# Fitting a two-helix minibinder to ribosomal protein uL18

The surface covered by this binder ran from an extended stretch near the target's N-terminus, across a helix that mixes greasy and positively charged side chains, to a group of loops from later in the chain. The target was archaeal uL18, a protein of the large ribosomal subunit.

Target sequence: MATGPRYKVAFRRRREGRTNYHQRLKLILSKQNRVVVRKSSKHIQIQLVNSRLEGDVTLSSAVSTELNKYGYEGSTGNTTAAYLTGLLFGYKALKEGYDSGILDIGLQASSKGSRVYAALKGTVDAGLDIPHNPEIFPSDDRIKGEHVDEYIEGSNLSEQFEAAREKILSDFN

The starting binder had 64 residues, arranged as two helices joined by a short loop.

Starting binder: HRTEEDYYEAREEYFEEFMLEVAEFKEFLKKLTSNPELIEYLTRQYYEYFLPEYMKEFEEEWNQ

A model of the two together, with the target as the first chain:
């Protein structure tokens, strides 16, 4: 029957030309703090980072060598240390007024990054709001160091874990 | 005179163009990282952050 023209509004995309997604990503990231986990054979370092055009600004950090202050004498580069460092980091970040972030693993995505995901679990357990899939977390047994205690006679890693965890909780709660 | 139906049809078309932009941003992210949870998270942040201004621009143009 009758056909009327549809009224149209000029699209924002056509008016601006090609959208600059790099610039848009930088804007989103400047509104979001990134949780960056750096691991080596010896240490685990976690930073809360705000990305700027001039470079990144570190807002908060923790390193696994700090765990000595909480009575932890085990390896500072293992899964247990990663979790405890994450827990410490999360509480520090919360105390400094930050409540959220995004895990930034960039192009180094690894299905076997158990230390990175142990650090994430500790950070989430402290209460920092970070999007995650809980299926990627290491088992509680590996986090607590119970498998090491089963292998190494005289090992008390799980006792050190609980003591350090309680001391961290006490210092921040 | 433009009808209420004309408004909603134009608004829907404008919104769908934004959703194409969101899809393009998601494909752009896939070039930078293979982490699916990060891709979904940043795509949602793009949608939430830019949608209000995009639709505000529609309203301004519609009422011009």
């Amino acid at each position: 029957m009758a056909t009327g023209p549809r009224y149209k509004v000029a699209f924002r995309r056509r008016r601006e030309g090609r959208t600059n997604y790099h610039q848009r990503l930088k804007l989103i990231l400047s509104k979001q703090n990134r949780v960056v986990v750096r691991k080596s054979s010896k240490h685990i370092q976690i930073q809360l980072v705000n990305s700027r055009l001039e470079g990144d600004v570190t807002l908060s950090s923790a390193v696994s060598t700090e765990l000595n202050k909480y009575g932890y004498e085990g390896s500072t580069g293992n899964t247990t240390a990663a979790y405890l460092t994450g827990l410490l980091f999360g509480y520090k970040a919360l105390k400094e007024g930050y409540d959220s972030g995004i895990l930034d693993i960039g192009l180094q995505a690894s299905s076997k990054g158990s230390r990175v995901y142990a650090a994430l679990k500790g950070t989430v357990d402290a209460g920092l709001d970070i999007p995650h899939n809980p299926e990627i977390f290491p088992s509680d047994d590996r986090i607590k160091g119970e498998h090491v205690d089963e292998y190494i006679e005289g090992s008390n890693l799980s006792e050190q874990f609980e003591a350090a965890r309680e001391k961290i909780l006490s210092d921040f709660n | 005179h433009r009808t209420e139906e004309d408004y909603y049809e134009a608004r829907e078309e404008y919104f769908e163009e934004f959703m194409l932009e969101v899809a393009e941003f998601k494909e752009f992210l896939k070039k930078l990282t293979s982490n699916p949870e990060l891709i979904e998270y940043l795509t949602r942040q793009y949608y939430e952050y830019f949608l209000p201004e995009y639709m505000k621009e529609f309203e301004e143009e519609w009422n011009q």

A script chose the substitutions, and each candidate was built from and compared with the best design so far, the incumbent. Every structure here, and every gain, loss or tie, was a computational estimate rather than a measurement.

## 1. Y14F and E24I

The first candidate carried Y14F and E24I. Predicted affinity for the target was maintained. In the binder's first helix, F14 lay against target V9 and F11 just as the tyrosine had, suggesting that the hydroxyl was dispensable. I24 still touched target Y21, though it could not make the glutamate's hydrogen bond. The starting design remained the incumbent.

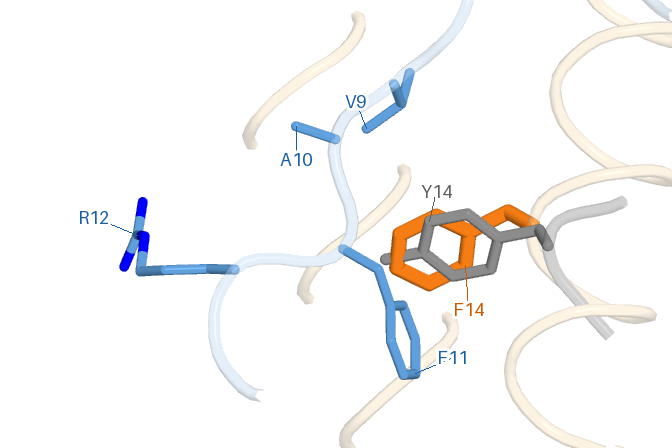
Y14F beside target V9, A10, F11 and R12, with the old side chain in gray, the new one in orange and target residues in blue. These views use one predicted model apiece and draw its polar contacts as dashes; the text follows the consensus of the predictions, so the two can differ.

## 2. E37L and Y46I

With E37L and Y46I, the predicted interaction was undermined, and the binder could not be placed reliably. Both sites were in its second helix. E37 had hydrogen-bonded to the backbone of target N133, while Y46 had nestled among target Y21, R24 and I28 and hydrogen-bonded to R24. Neither replacement side chain can make such bonds, and isoleucine lacks tyrosine's reach. The pair was dropped.

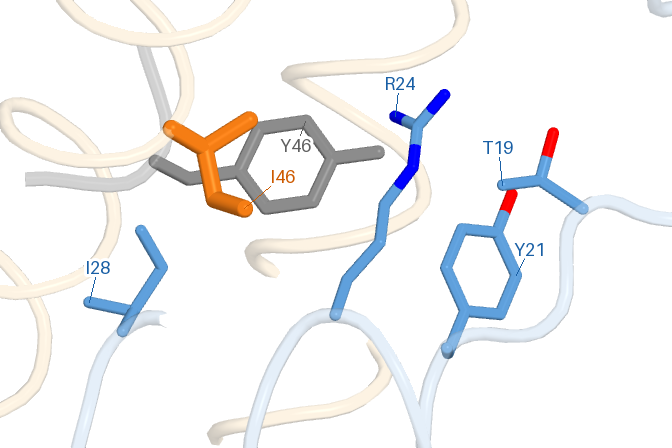
Y46I with target T19, Y21, R24 and I28.

## 3. Y41S and Y54W

When Y41S and Y54W were modeled, the stability of the complex was essentially unaffected. In the binder's second helix, serine gave up Y41's hydrogen bond to target Q32 and its packing on I102 and P131. The ring at binder position 54 moved from target R12 to R13. New contacts elsewhere, including binder Q45 against target I28, may have compensated. The incumbent stayed.

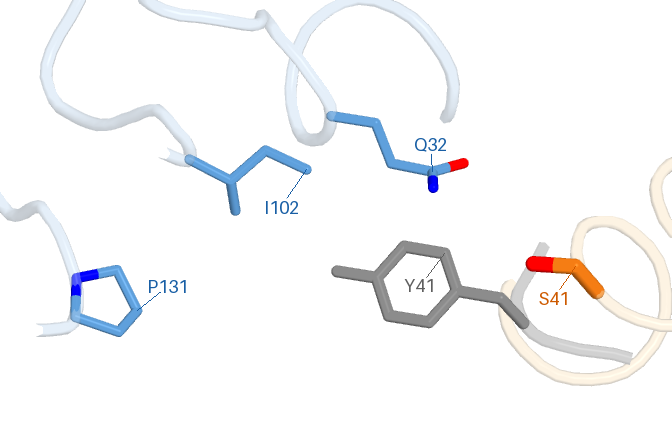
Y41S with target Q32, I102 and P131.

## 4. R2F and S34E

Next came R2F and S34E. Predicted affinity held about level. Near the binder's N-terminus, F2 kept the contact with target Y7 and added G4, while at the other end binder W62 lost touch with Y7. Position 34, in the binder's connecting loop, made no lasting contact as either serine or glutamate. Neither substitution was kept.

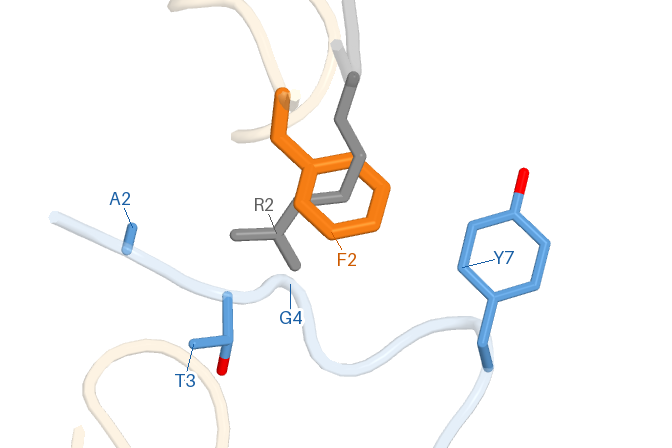
R2F with target A2, T3, G4 and Y7.

## 5. E37W and Y46P

With E37W and Y46P, the computed interaction was severely undermined, and no trustworthy binding arrangement emerged. Proline removed the ring that had rested on target Y21, R24 and I28, and probably disturbed the binder's second helix, since it cannot donate a backbone hydrogen bond. A bulky tryptophan near target H132 and N133 may have added to the trouble. Both were discarded.

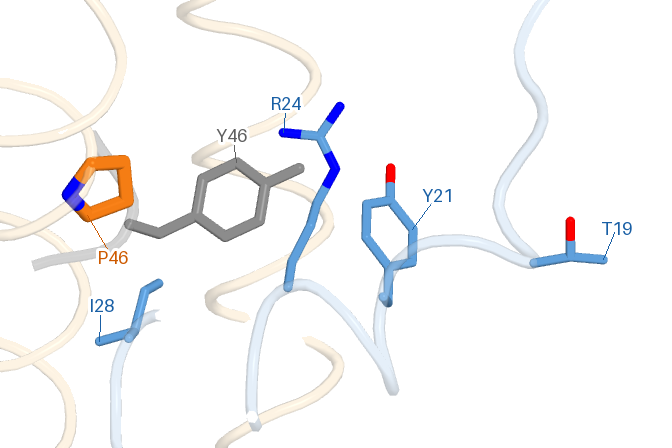
Y46P with target T19, Y21, R24 and I28.

## 6. F28Y and I39V

When F28Y and I39V were modeled, the complex was about as stable as before. Y28, in the binder's first helix, covered target Y21, H22 and L25 as phenylalanine had, so there appeared to be room for a hydroxyl. Binder position 39 had no consistent target contact before or after. The starting design stayed in place.

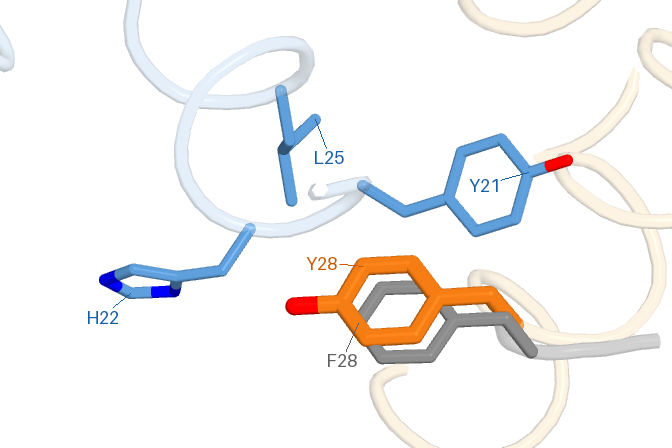
F28Y with target Y21, H22 and L25.

## 7. E37G and L38M

This candidate combined E37G and L38M. Predicted affinity improved. At the start of the binder's second helix, glycine gave up the glutamate's contacts with target H132 and N133 and only grazed P131. M38 rested on target P131 where leucine had met I102, and binder L42 reached target L29.

A smaller residue beside a flexible methionine may have let the helix end settle more comfortably, but the contacts offered no clear explanation. Both substitutions entered the new incumbent.

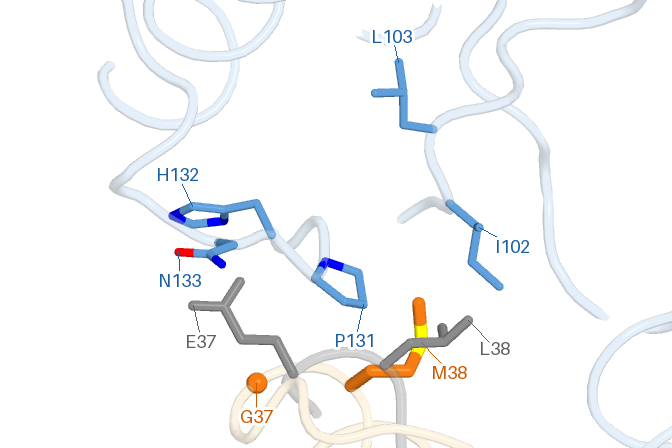
L38M and E37G with target I102, L103, P131, H132 and N133.

## 8. L29K and F50E

With L29K and F50E, the predicted interaction was badly undermined, leaving the binder's placement uncertain. Binder L29 had touched target L25, and binder F50 had covered target R24, L27 and I28. Burying charges on this largely greasy patch would mean stripping away their water, a likely reason for the loss despite the nearby arginine. The incumbent was unchanged.

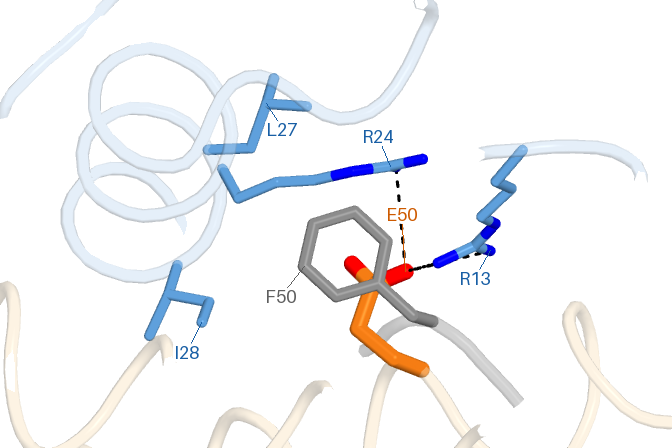
F50E with target R13, R24, L27 and I28.

## 9. D6Y and Q45N

When D6Y and Q45N were modeled, the complex was destabilized. Early in the binder's first helix, Y6 kept contact with target Y7 and hydrogen-bonded to the backbone of T3, but lost the aspartate's salt bridge to target R6. In the second helix, the shorter N45 only brushed target I28, where glutamine had packed. Either loss could have mattered, and the candidate was set aside.

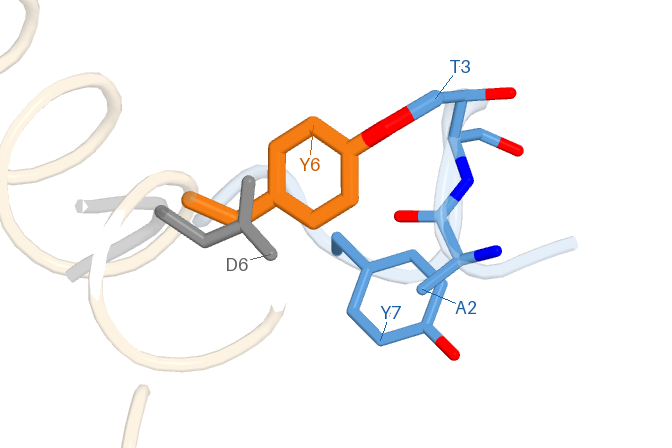
D6Y with target A2, T3 and Y7, the old binder superimposed on the new pose.

## 10. R2K and Y41W

The next pair was R2K and Y41W. Predicted affinity worsened. Binder K2 still met target Y7. W41 kept target I102 but lost P131 and the hydrogen bond to Q32, and binder M38 also came away from P131. Since serine had been tolerated at position 41, awkward bulk seemed a likelier cause than the missing bond, though R2K could have contributed. Neither was carried forward.

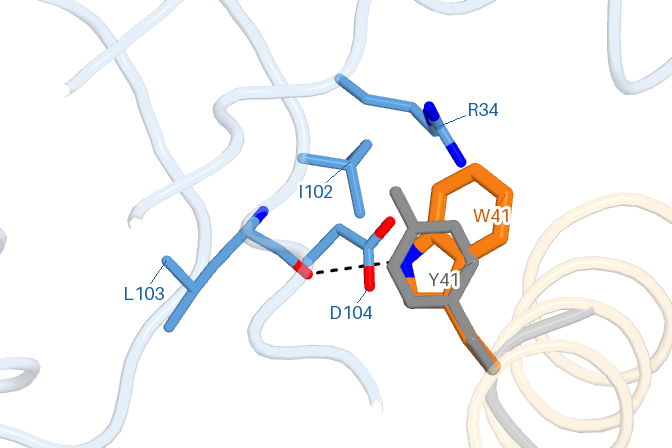
Y41W with target R34, I102, L103 and D104, the old binder superimposed on the new pose.

## 11. E17W and F25L

With E17W and F25L, the modeled interaction was greatly weakened, and no dependable bound structure was found. In the binder's first helix, E17 had leaned on target F11 and formed a salt bridge with R14, while F25 had spanned target Y21, L25 and I28. Losing the charge pair, the broad aromatic face or both could explain the fall. The incumbent stood.

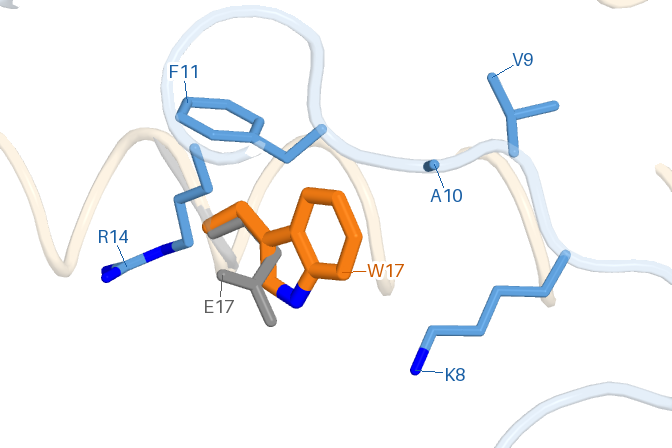
E17W with target K8, V9, A10, F11 and R14, the variant superimposed on the earlier design's pose.

## 12. E21D and Y41I

When E21D and Y41I were modeled, the complex became less stable. Binder D21 kept the negative charge and hydrogen-bonded to target Y21, but lost the salt bridge to target R24, perhaps because aspartate is a carbon shorter. Binder I41 preserved the packing on target I102 and P131 without the bond to Q32. The effects could not be separated, and both substitutions were dropped.

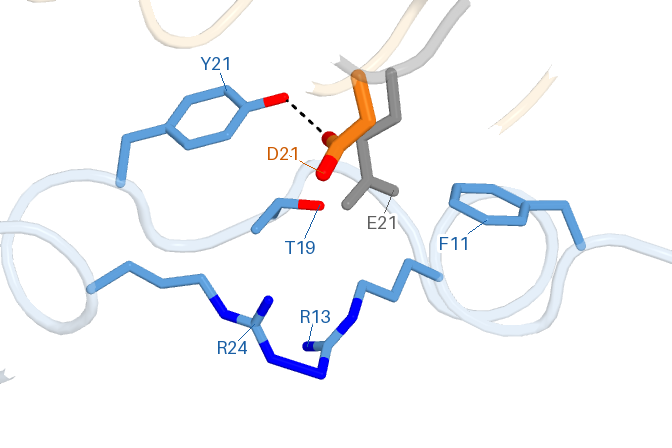
E21D with target F11, R13, T19, Y21 and R24.

## 13. Y14F and E24Y

This candidate paired Y14F with E24Y. Predicted affinity declined. Binder F14 again held target V9 and F11. Y24 touched target Y21 without the glutamate's hydrogen bond, and nearby binder E21 lost its salt bridge to target R24. Y14F had been tolerated alongside E24I, so the larger ring at position 24 was the likelier cause, although the incumbent had changed since then. The pair was not kept.

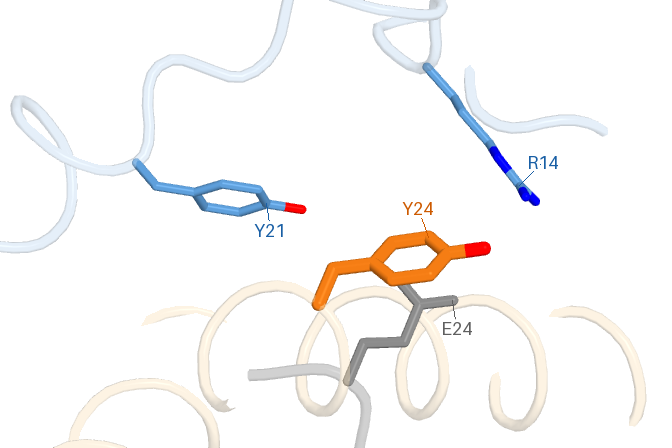
E24Y with target R14 and Y21.

## 14. R2P and N35D

With R2P and N35D, the predicted interaction was strongly reinforced. Binder P2 kept the contact with target Y7. In the connecting loop, N35 had only skimmed the target, whereas D35 settled against target H132 and I136 and hydrogen-bonded to the backbone of N133. Its neighbors joined in: binder T33 met target I105 and hydrogen-bonded to Y117, and binder P36 touched target E135.

Aspartate is a good acceptor for backbone NH groups and often caps the start of a helix, so it may have organized this corner, though a contribution from the proline could not be excluded. The candidate became the incumbent.

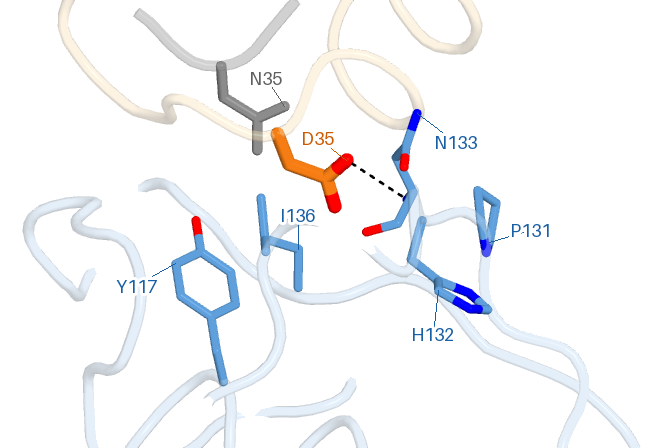
N35D with target Y117, P131, H132, N133 and I136.

## 15. Y14I and L42S

When Y14I and L42S were modeled, the complex was sharply destabilized. Binder I14 kept target F11 but traded V9 for K8. In the second helix, L42 had lain against target L25 and I102, while the small, polar serine scarcely reached the surface. The binder shifted, and its T33 lost target I105 and Y117. Reduced hydrophobic packing at either site plausibly let it slide. The incumbent was retained.

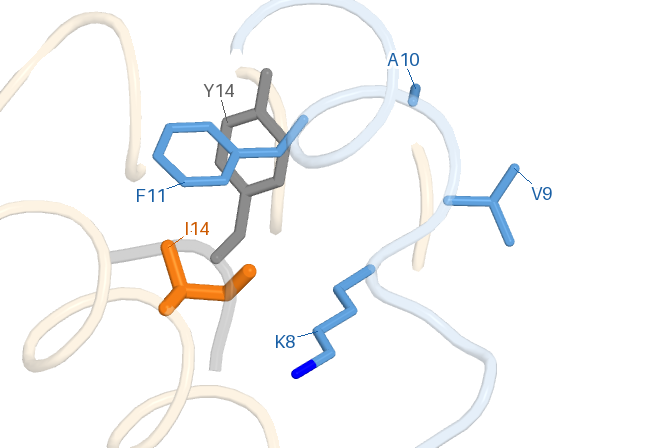
Y14I with target K8, V9, A10 and F11.

## 16. D35N and Y41W

Next were D35N and Y41W. Predicted affinity fell steeply. Back as asparagine, binder position 35 left target H132, N133 and I136, and binder T33 lost its hold on target I105 and Y117. W41 touched target Q32 and I102 but made no hydrogen bond. The drop was larger than when Y41W accompanied R2K, which supported a role for the aspartate without isolating it. Both were discarded.

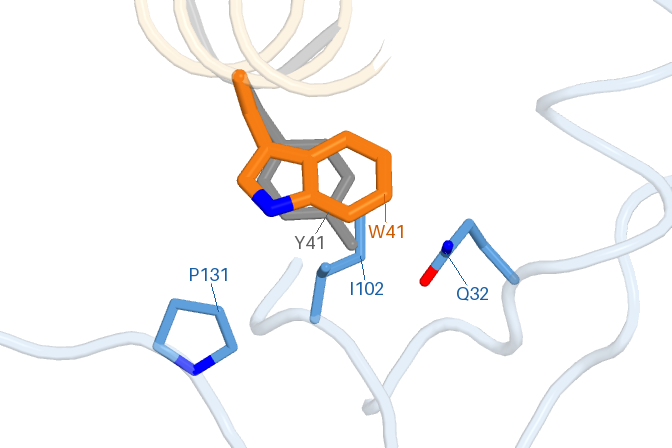
Y41W with target Q32, I102 and P131, the old binder superimposed on the new pose.

## 17. F18M and D35I

With F18M and D35I, the computed interaction was heavily undermined. M18, in the binder's first helix, gained a contact with target F11. I35 lay against target I105 instead of H132 and I136 and could not hydrogen-bond to N133, while binder T33 lost its bond to target Y117. New greasy contacts apparently could not replace the loop's polar ones. The incumbent stayed.

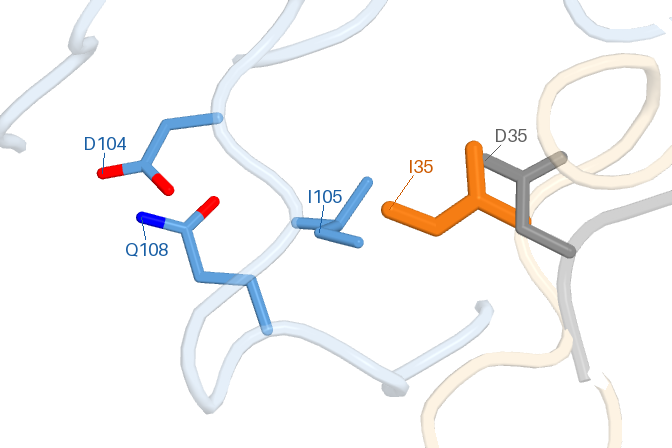
D35I with target D104, I105 and Q108, the old binder superimposed on the new pose.

## What uL18 wants from a binder

The best design was candidate 14, which carried R2P, N35D, E37G and L38M. It was predicted to bind far better than the starting design, with a confidently modeled interface.

Final binder: HPTEEDYYEAREEYFEEFMLEVAEFKEFLKKLTSDPGMIEYLTRQYYEYFLPEYMKEFEEEWNQ

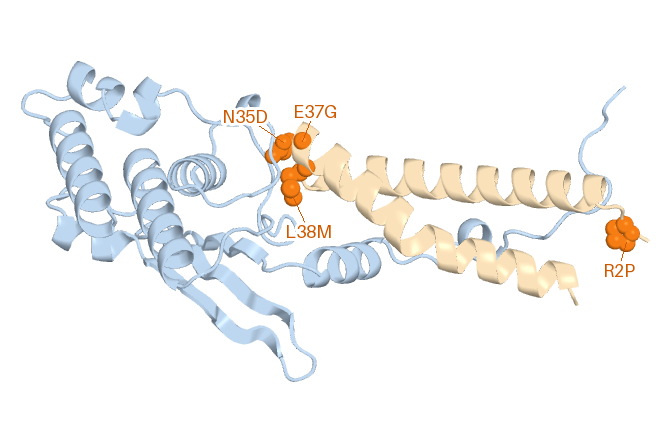
The final complex, with the target in pale blue, the binder in pale orange and the side chains that differ from the start as orange spheres.

Substitutions always came in pairs, so lessons about single positions are inferences. The predictions favored a hydrophobic center, with binder F25, F28, L29, L42, Y46 and F50 covering the target helix around Y21, R24, L25 and I28. Tyrosine was tolerated at position 28, but every candidate that shrank or charged one of the others fared worse. Along the target's N-terminal stretch, an aromatic ring at binder position 14 appeared to suit target V9 and F11.

Around that center, the favored designs offered acids to the target's basic residues: binder E13 to target K8, E17 to R14, and E21 to R24. At the turn between the binder's helices, the predictions favored aspartate at position 35, bonded to the backbone of target N133 and supported by binder T33, with glycine and methionine together at 37 and 38. Binder position 2 touched target Y7 with every side chain tried, and ended as proline.

The predictions argued against putting charges in the binder's greasy center, proline in the middle of its second helix or tryptophan at position 41, and against giving up the aspartate at position 35.